The target was the glycine cleavage system transcriptional repressor from Motilimonas.

Target sequence: MNTQFMATIAGSDRPNLLKILAEKTHNLGGKWLDSKISRLEGQLVGIIKIDMPEENMSALKAEFNAIADFHVSTSAINLVTVTECEQVEVRIEAKDKPGLISDITNLLDQKGVTIEHMENHRLSVAEMGTIVFYADMNLLVPVDLGTELLLDELKNINQDLRVEAVA

Starting minibinder sequence: SRRRRRRFMREVMRRLVEYQREYIKAKKRGDEEEIRRTRERFKKDMREIGRKFGAEEEVERIIEEVLSQ

Modelled complex:
Amino acid sequence: MNTQFMATIAGSDRPNLLKILAEKTHNLGGKWLDSKISRLEGQLVGIIKIDMPEENMSALKAEFNAIADFHVSTSAINLVTVTECEQVEVRIEAKDKPGLISDITNLLDQKGVTIEHMENHRLSVAEMGTIVFYADMNLLVPVDLGTELLLDELKNINQDLRVEAVA
Amino acid sequence: SRRRRRRFMREVMRRLVEYQREYIKAKKRGDEEEIRRTRERFKKDMREIGRKFGAEEEVERIIEEVLSQ
């Protein structure tokens, strides 16, 4: 009897890590149905939807947790209410300020916009007395909100903030 | 003037963001040749901005700081 669950994985990256995790899953009769995996600064994180024999779930968790400097947790699959959305890639460029990410995320949350993916970077330039902020985001924008209106509101968060939708 | 100074800073800021974006993309791929080309384009473009606004020494210090990171 098969079951489906979410595995959350996190730890130090190393050669062939994903291959090892996939093999351990396969050897226990499991399949990766969906996954999102990211790497940053020698760390790997991921969320994986797994379908496998229920009796093998504990063994899989044990095998993943036996990997040095690596953790797994499992959780049930949550039902999510789906609102019709447009997927928009957005690029933000700004002079940094305290709370900039909080201001961005608060605006998006207030508008019912989901951040599906975000990465941001900062570059300190002491000669100019400034920090340069750059972010790429994949957004799910409710169709009744309007992407143009959202971009205009984002632009008003900070005086030097530039926002553009990318294909 | 203050208006000219603001335009200079705006142009520099935009080129810094562009550099950062290009560098991060190249670094993720380990593309050493593209990293080198990105740094050369950055220097060239920044020096043009410096000449345009009569700020060549300031621009060279900015270049040195950014490329040392």

All structures and binding effects below came from computation, not measurement.

The first mutant carried the binder swaps R21->K and E65->Q. In helix 1, R21 had formed a salt bridge with target E93 and leaned on R91 and Y134. In helix 3, E65 had rested on target V125 and A126 and hydrogen-bonded to the backbone of A126 and E127. Predicted binding was worse than that of the starting design, which remained the incumbent. K21 paired with target D136 instead, and Q65 kept only the backbone bond to E127. Either change could have been costly.

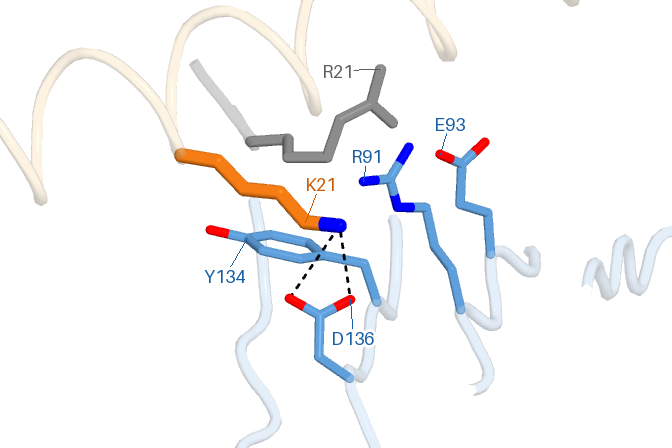
R21->K, with the old side chain gray, the new one orange, and target R91, E93, Y134 and D136 blue. Here and below, any dashes link polar atoms that lie close in one sampled model; only those that persist from model to model count as bonds in the text.

Next came R14->T and I24->V in helix 1, where R14 had sat near target R162 and I24 had touched target H121. The modelled interface bound better, and this mutant became the incumbent. T14 hydrogen-bonded to target E93, while V24 had no stable contact. Removing repulsion between the arginines plausibly helped, even though binder R21 lost its salt bridge to E93.

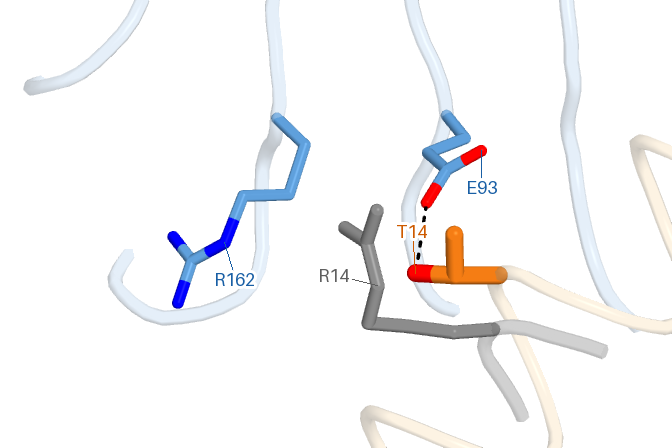
R14->T beside target E93 and R162.

M13->F and T14->W changed neighbours in helix 1. M13 had lain against target A94 and V132, and T14 against target E93. The computed call was a gain, and both swaps were kept. F13 added target K95, W14 settled onto target D160 and R162, and binder R21 recovered its bridge to E93. The broad rings probably covered this surface more fully, though their contributions could not be separated.

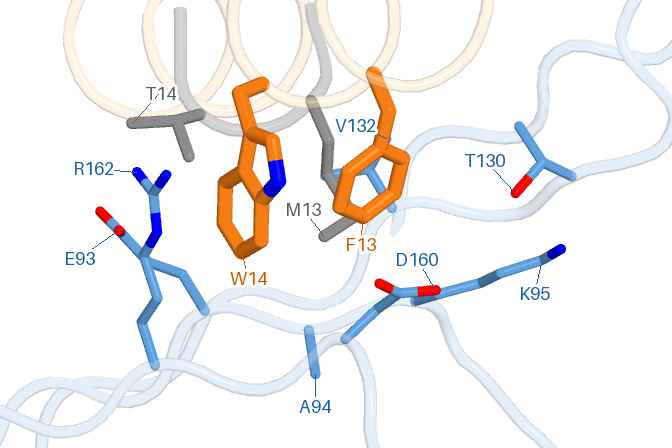
M13->F and T14->W among target E93, A94, K95, V132, D160 and R162.

V24->T was paired with E65->Q. In the incumbent's model, V24 touched target H121, and E65 held the target's V125 to E127 stretch. The swaps yielded a looser predicted binder. T24 met target Y134 instead, while Q65 kept the backbone bonds but, like binder V66, left target V125. Poorer nonpolar packing may have been the cost.

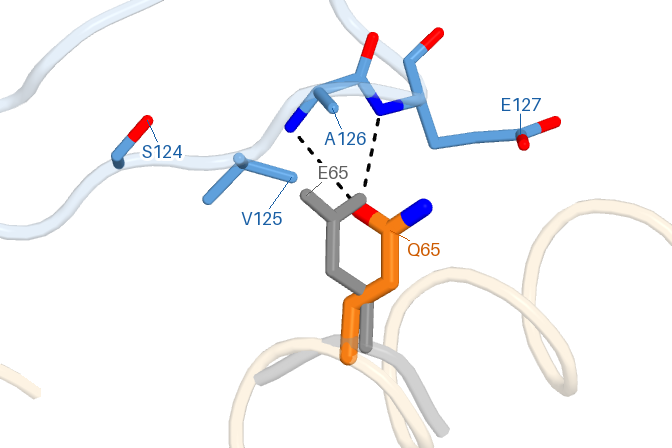
E65->Q alongside target S124, V125, A126 and E127.

V24->S and E58->R replaced the valine on target H121 and a helix 3 glutamate that only grazed target E127. This mutant was expected to bind less tightly than the incumbent. R58 gained a salt bridge and backbone bond to E127, but S24 had no lasting partner, and binder L16 left target M128. The new charge pair apparently could not offset the lost packing or serine's weak preference for helices.

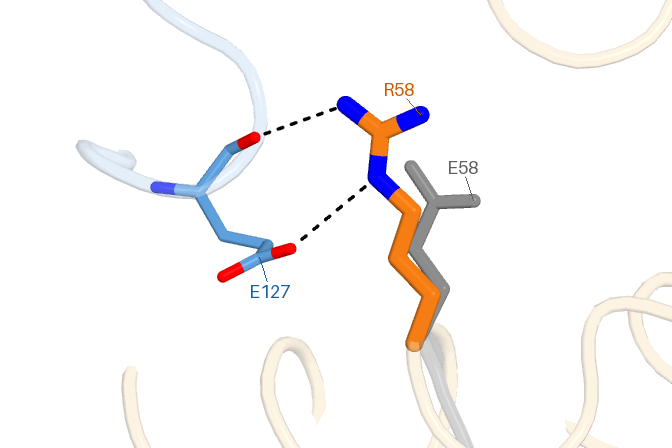
E58->R next to target E127.

K28->P and E65->D altered a helix 1 lysine bridged to target E119 and the glutamate bonded to the target's backbone. In silico, affinity declined steeply. P28 lost the salt bridge, and the shorter D65 kept its hydrogen bonds but no longer rested on target V125 and A126. Proline, which lacks a backbone amide hydrogen, may also have disturbed the helix.

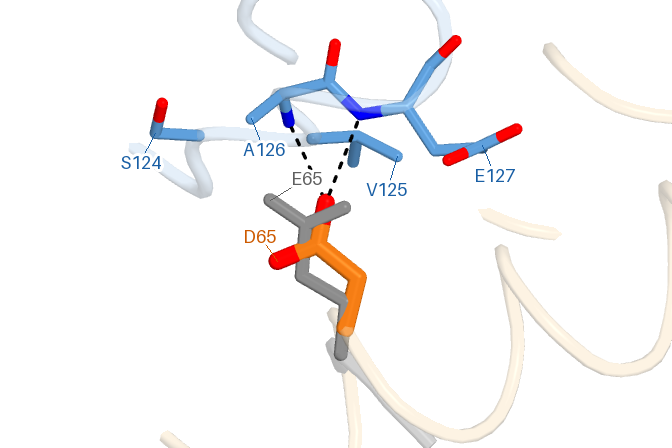
E65->D with target S124 through E127.

L16->F accompanied E65->N. From helix 1, L16 had nestled against target V125 and M128, adjoining the stretch held by E65. Predicted binding was far worse than the incumbent's. The mutant could not be placed reliably on the target, so its contacts were unknown. Crowding by the ring and the shorter reach of asparagine were both possible causes.

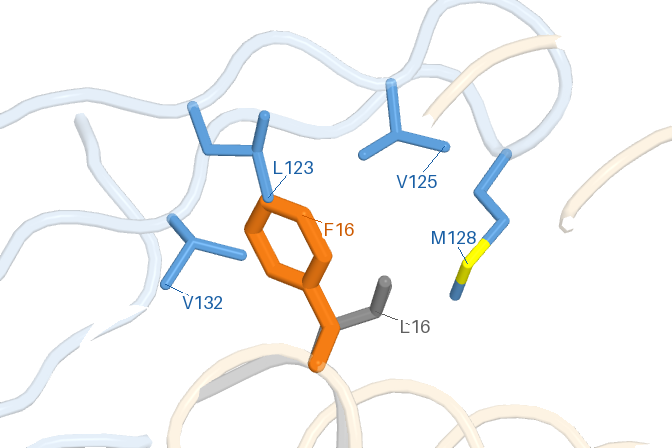
L16->F, superimposed on the incumbent's pose, with target L123, V125, M128 and V132.

F13->V and Q69->M changed the ring lying on target A94, K95 and V132, and the terminal glutamine bonded to the backbone of target S124. The modelled interface bound worse. V13 retained only V132, and M69 traded the hydrogen bond for contact with target V125. Valine was probably too small to fill the ring's space, though the missing bond may also have mattered.

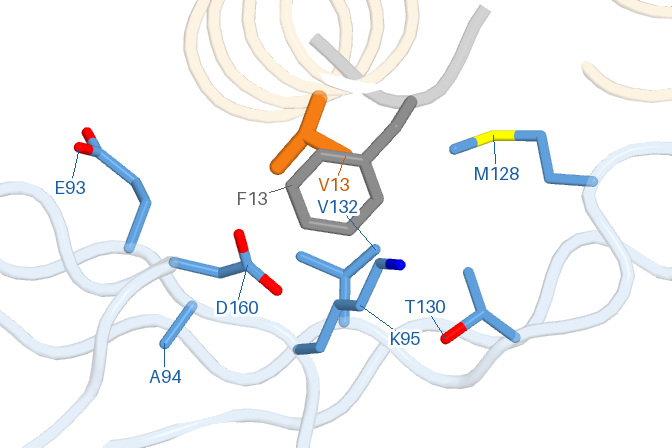
F13->V amid target residues including A94, K95, T130 and V132.

R21->Q and E65->V replaced the arginine bridged to target E93 and the glutamate bonded to target A126 and E127. The computed call was a large loss. No dependable binding arrangement emerged, leaving only chemistry to suggest a cause: glutamine cannot form a salt bridge, and a valine side chain cannot hydrogen-bond.

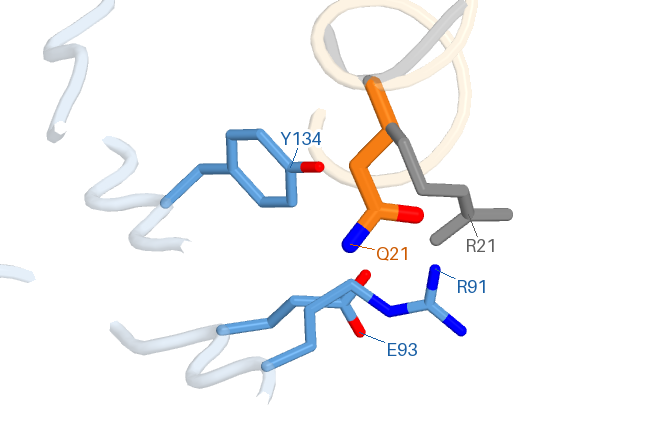
R21->Q, overlaid on the incumbent's pose, with target R91, E93 and Y134.

V12->A and K25->Q both fell in helix 1, where V12 had touched target M128 and K25 had no regular partner. They yielded a tighter predicted binder, which became the incumbent. A12 still reached M128, Q25 hydrogen-bonded to target Y134 and D136, and binder V24 picked up Y134. These additions offered a likely explanation, although alanine also suits a helix better than valine does.

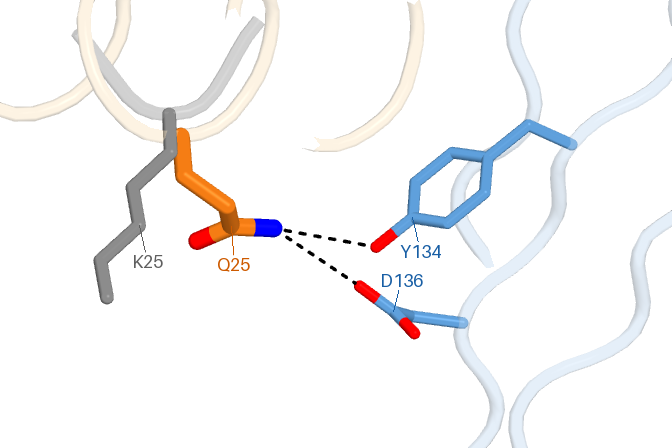
K25->Q with target Y134 and D136.

Q20->L came with E65->F. Q20, in helix 1, had lain on target L123 and V132, while E65 still gripped the target's backbone. This mutant was expected to bind much less tightly. L20 extended its contacts to target H121, R122 and Y134. F65 stayed on target V125 and A126, but the backbone bonds vanished, as did that of binder Q69. Those losses seemed to outweigh the added packing.

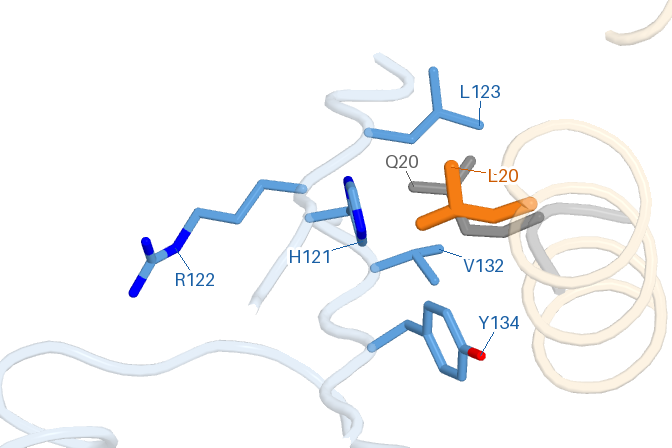
Q20->L among target H121, R122, L123, V132 and Y134.

Q20->L was then combined with R7->M. Q20 had touched target L123 and V132, whereas R7, early in helix 1, had no consistent contact. In silico, affinity was on par with the incumbent, which stayed. L20 again reached target H121 and R122, but binder V24 left target Y134 and binder Q25 lost its bond to target D136, perhaps cancelling the benefit. The comparison pointed to E65->F as the previous mutant's main liability.

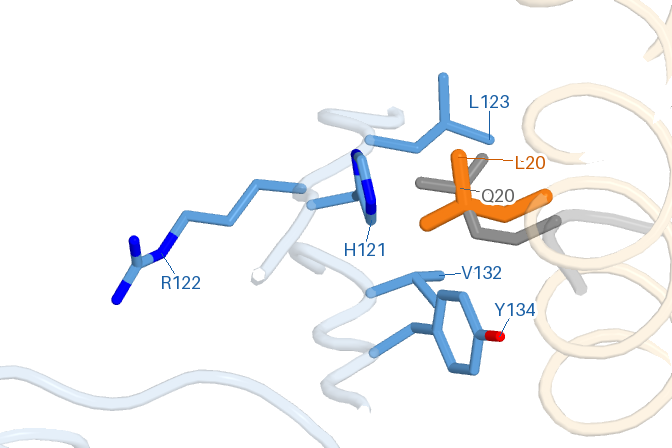
Q20->L facing target H121 through L123, V132 and Y134.

R61->Y and Q69->N changed a helix 3 arginine bridged to target E127 and the glutamine bonded to target S124. Predicted binding was worse than the incumbent's. Y61 still touched E127 but offered no charge, and N69 only brushed target L123 and S124. Each swap removed a polar link, so either might have been responsible.

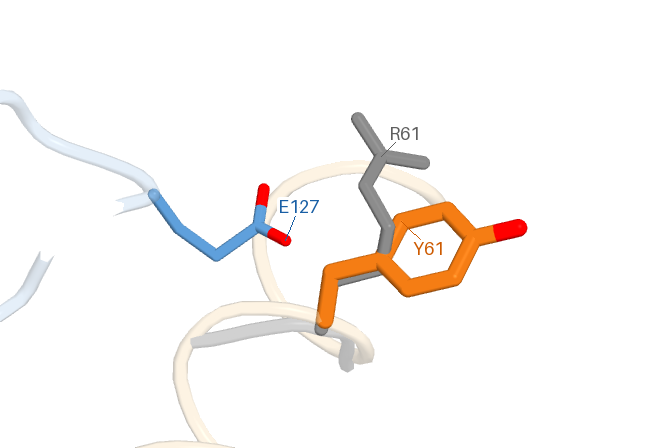
R61->Y beside target E127.

V17->A and Q20->L lay about a turn apart on helix 1. V17 had contacted target E93 and V132, and Q20 target L123 and V132. The modelled interface bound better, making this the incumbent. A17 kept only E93, L20 spanned target H121, R122, L123, V132 and Y134, and binder W14 added target E93 and L161. Since L20 had brought no gain beside V17, the smaller neighbour may have let it settle better, or alanine may have helped by itself.

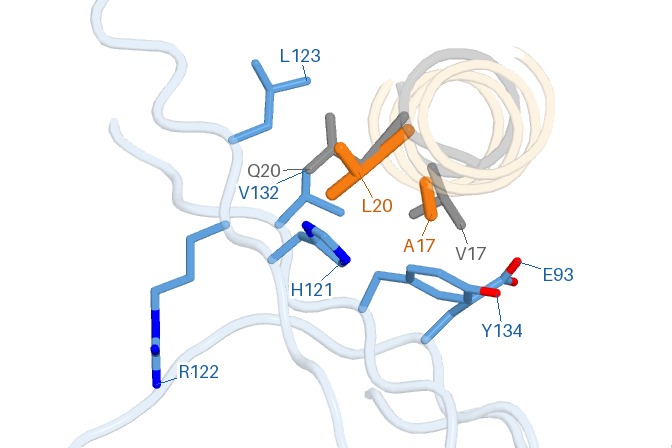
V17->A and Q20->L with target E93, H121, R122, L123, V132 and Y134.

V24->I and I62->V exchanged similar side chains. V24 had rested on target H121 and Y134, and I62, in helix 3, on target E127 and M128. The computed call was no change, and neither swap was kept. I24 had the same partners, and V62 held M128 alone. Both sites seemed to tolerate a small difference in nonpolar bulk.

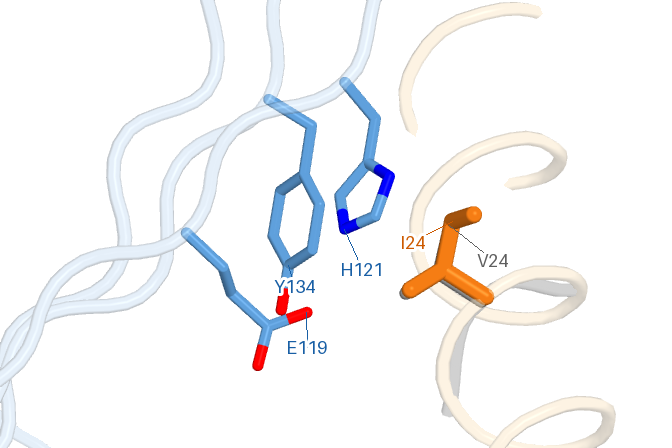
V24->I near target E119, H121 and Y134.

W14->E and V66->Y replaced the ring covering target E93, D160, L161 and R162, and a helix 3 valine on target L123 and V125. They yielded a far looser predicted binder. E14 formed a salt bridge with R162 but gave up the other partners, and Y66 kept only L123. A charge pair was probably a poor substitute for broad packing, although tyrosine may also have fitted badly.

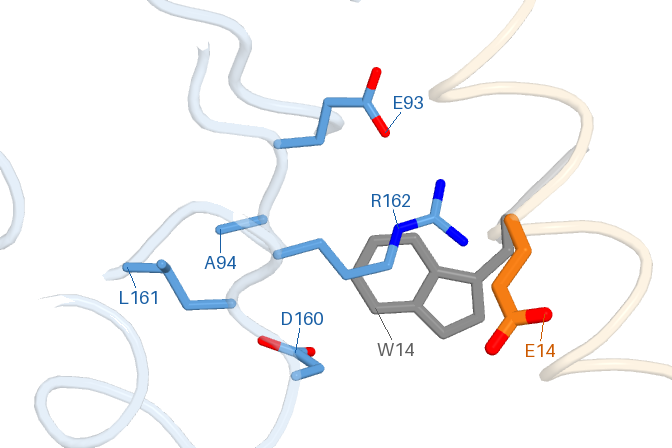
W14->E among target E93, A94, D160, L161 and R162.

E58->F and I62->L followed in helix 3, where E58 had skimmed target E127 and I62 had touched target E127 and M128. This mutant was expected to bind about as tightly as the incumbent, which was retained. F58 lay against both target residues, and L62 against M128 only. Packing appeared to have been redistributed with little net benefit.

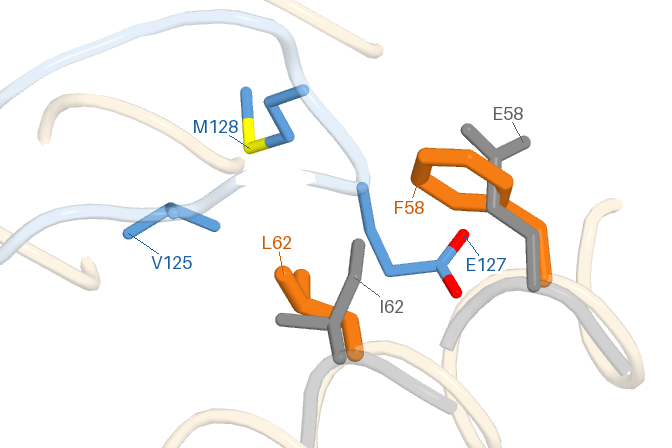
E58->F and I62->L with target V125, E127 and M128.

E65->I and V66->D altered the glutamate bonded to the backbone of target A126 and E127, and the adjacent valine on target L123 and V125. In silico, affinity declined. I65 touched only V125, D66 made no sustained contact, and binder Q69 lost its bond to target S124. The likely costs were the missing hydrogen bonds and a charge placed beside a nonpolar patch.

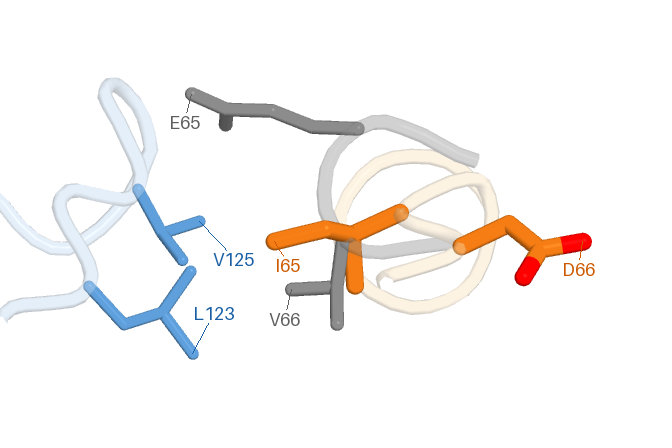
E65->I and V66->D near target L123 and V125, with the incumbent overlaid on the mutant's pose.

F13->H and I62->M changed the ring on target A94, K95 and V132, and the isoleucine on target E127 and M128. Predicted binding was much worse than the incumbent's. H13 hydrogen-bonded to target T130 but left A94, while M62 kept the same partners. Binder A12 and V66 also lost contacts. Because position 62 had tolerated other nonpolar residues, the more polar ring at 13 was the likelier cause, though it was not tested alone.

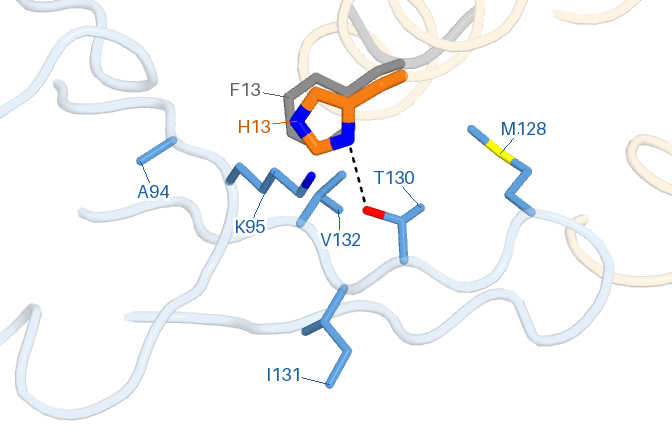
F13->H amid target A94, K95, M128, T130, I131 and V132.

The best design overall was the incumbent established by V17->A and Q20->L. It differed from the start by V12->A, M13->F, R14->W, V17->A, Q20->L, I24->V and K25->Q, and was predicted to bind far better, with a confidently modelled interface.

Final sequence: SRRRRRRFMREAFWRLAEYLREYVQAKKRGDEEEIRRTRERFKKDMREIGRKFGAEEEVERIIEEVLSQ

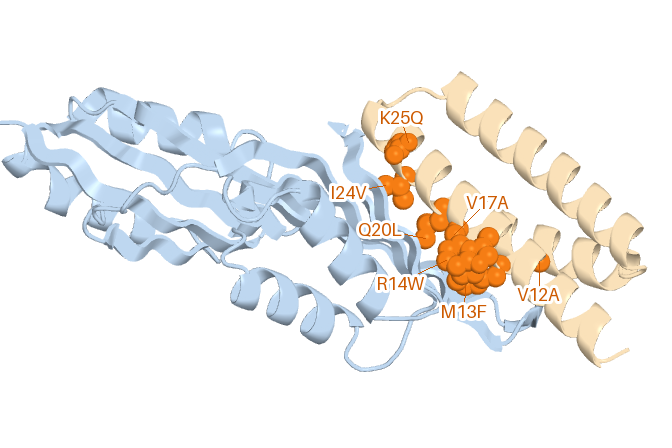
The final complex, with the target pale blue, the binder pale orange, and side chains that differ from the start as orange spheres.

Against this target, the predictions favored a first helix that laid nonpolar side chains across the target's strands. That meant phenylalanine at binder position 13 over target A94, K95 and V132, tryptophan at 14 over target E93 and D160 to R162, and leucine at 20, together with alanine at 17, over target H121 to L123, V132 and Y134. Valine or isoleucine served at 24. Binder M9, A12 and L16 surrounded target M128. Polar links completed this face: binder R21 to target E93, Q25 to target Y134, and K28 to target E119 and D136.

In helix 3 and the tail, the predictions favored keeping binder E65 against the backbone of target A126 and E127. Every mutant that replaced it fared worse, although each carried a second swap. They also favored arginine at 61 for target E127, valine at 66 for target L123 and V125, and glutamine at 69 for the backbone of target S124. Binder positions 58 and 62 tolerated some nonpolar alternatives.

As far as paired swaps could show, the predictions argued against a small or polar residue at binder position 13, a charge at 14, a bulky ring at 16, replacing R21, a polar residue at 24, proline at 28, and aspartate or tyrosine at 66. A new salt bridge or hydrogen bond was no assurance of better predicted binding when existing packing was lost along the way.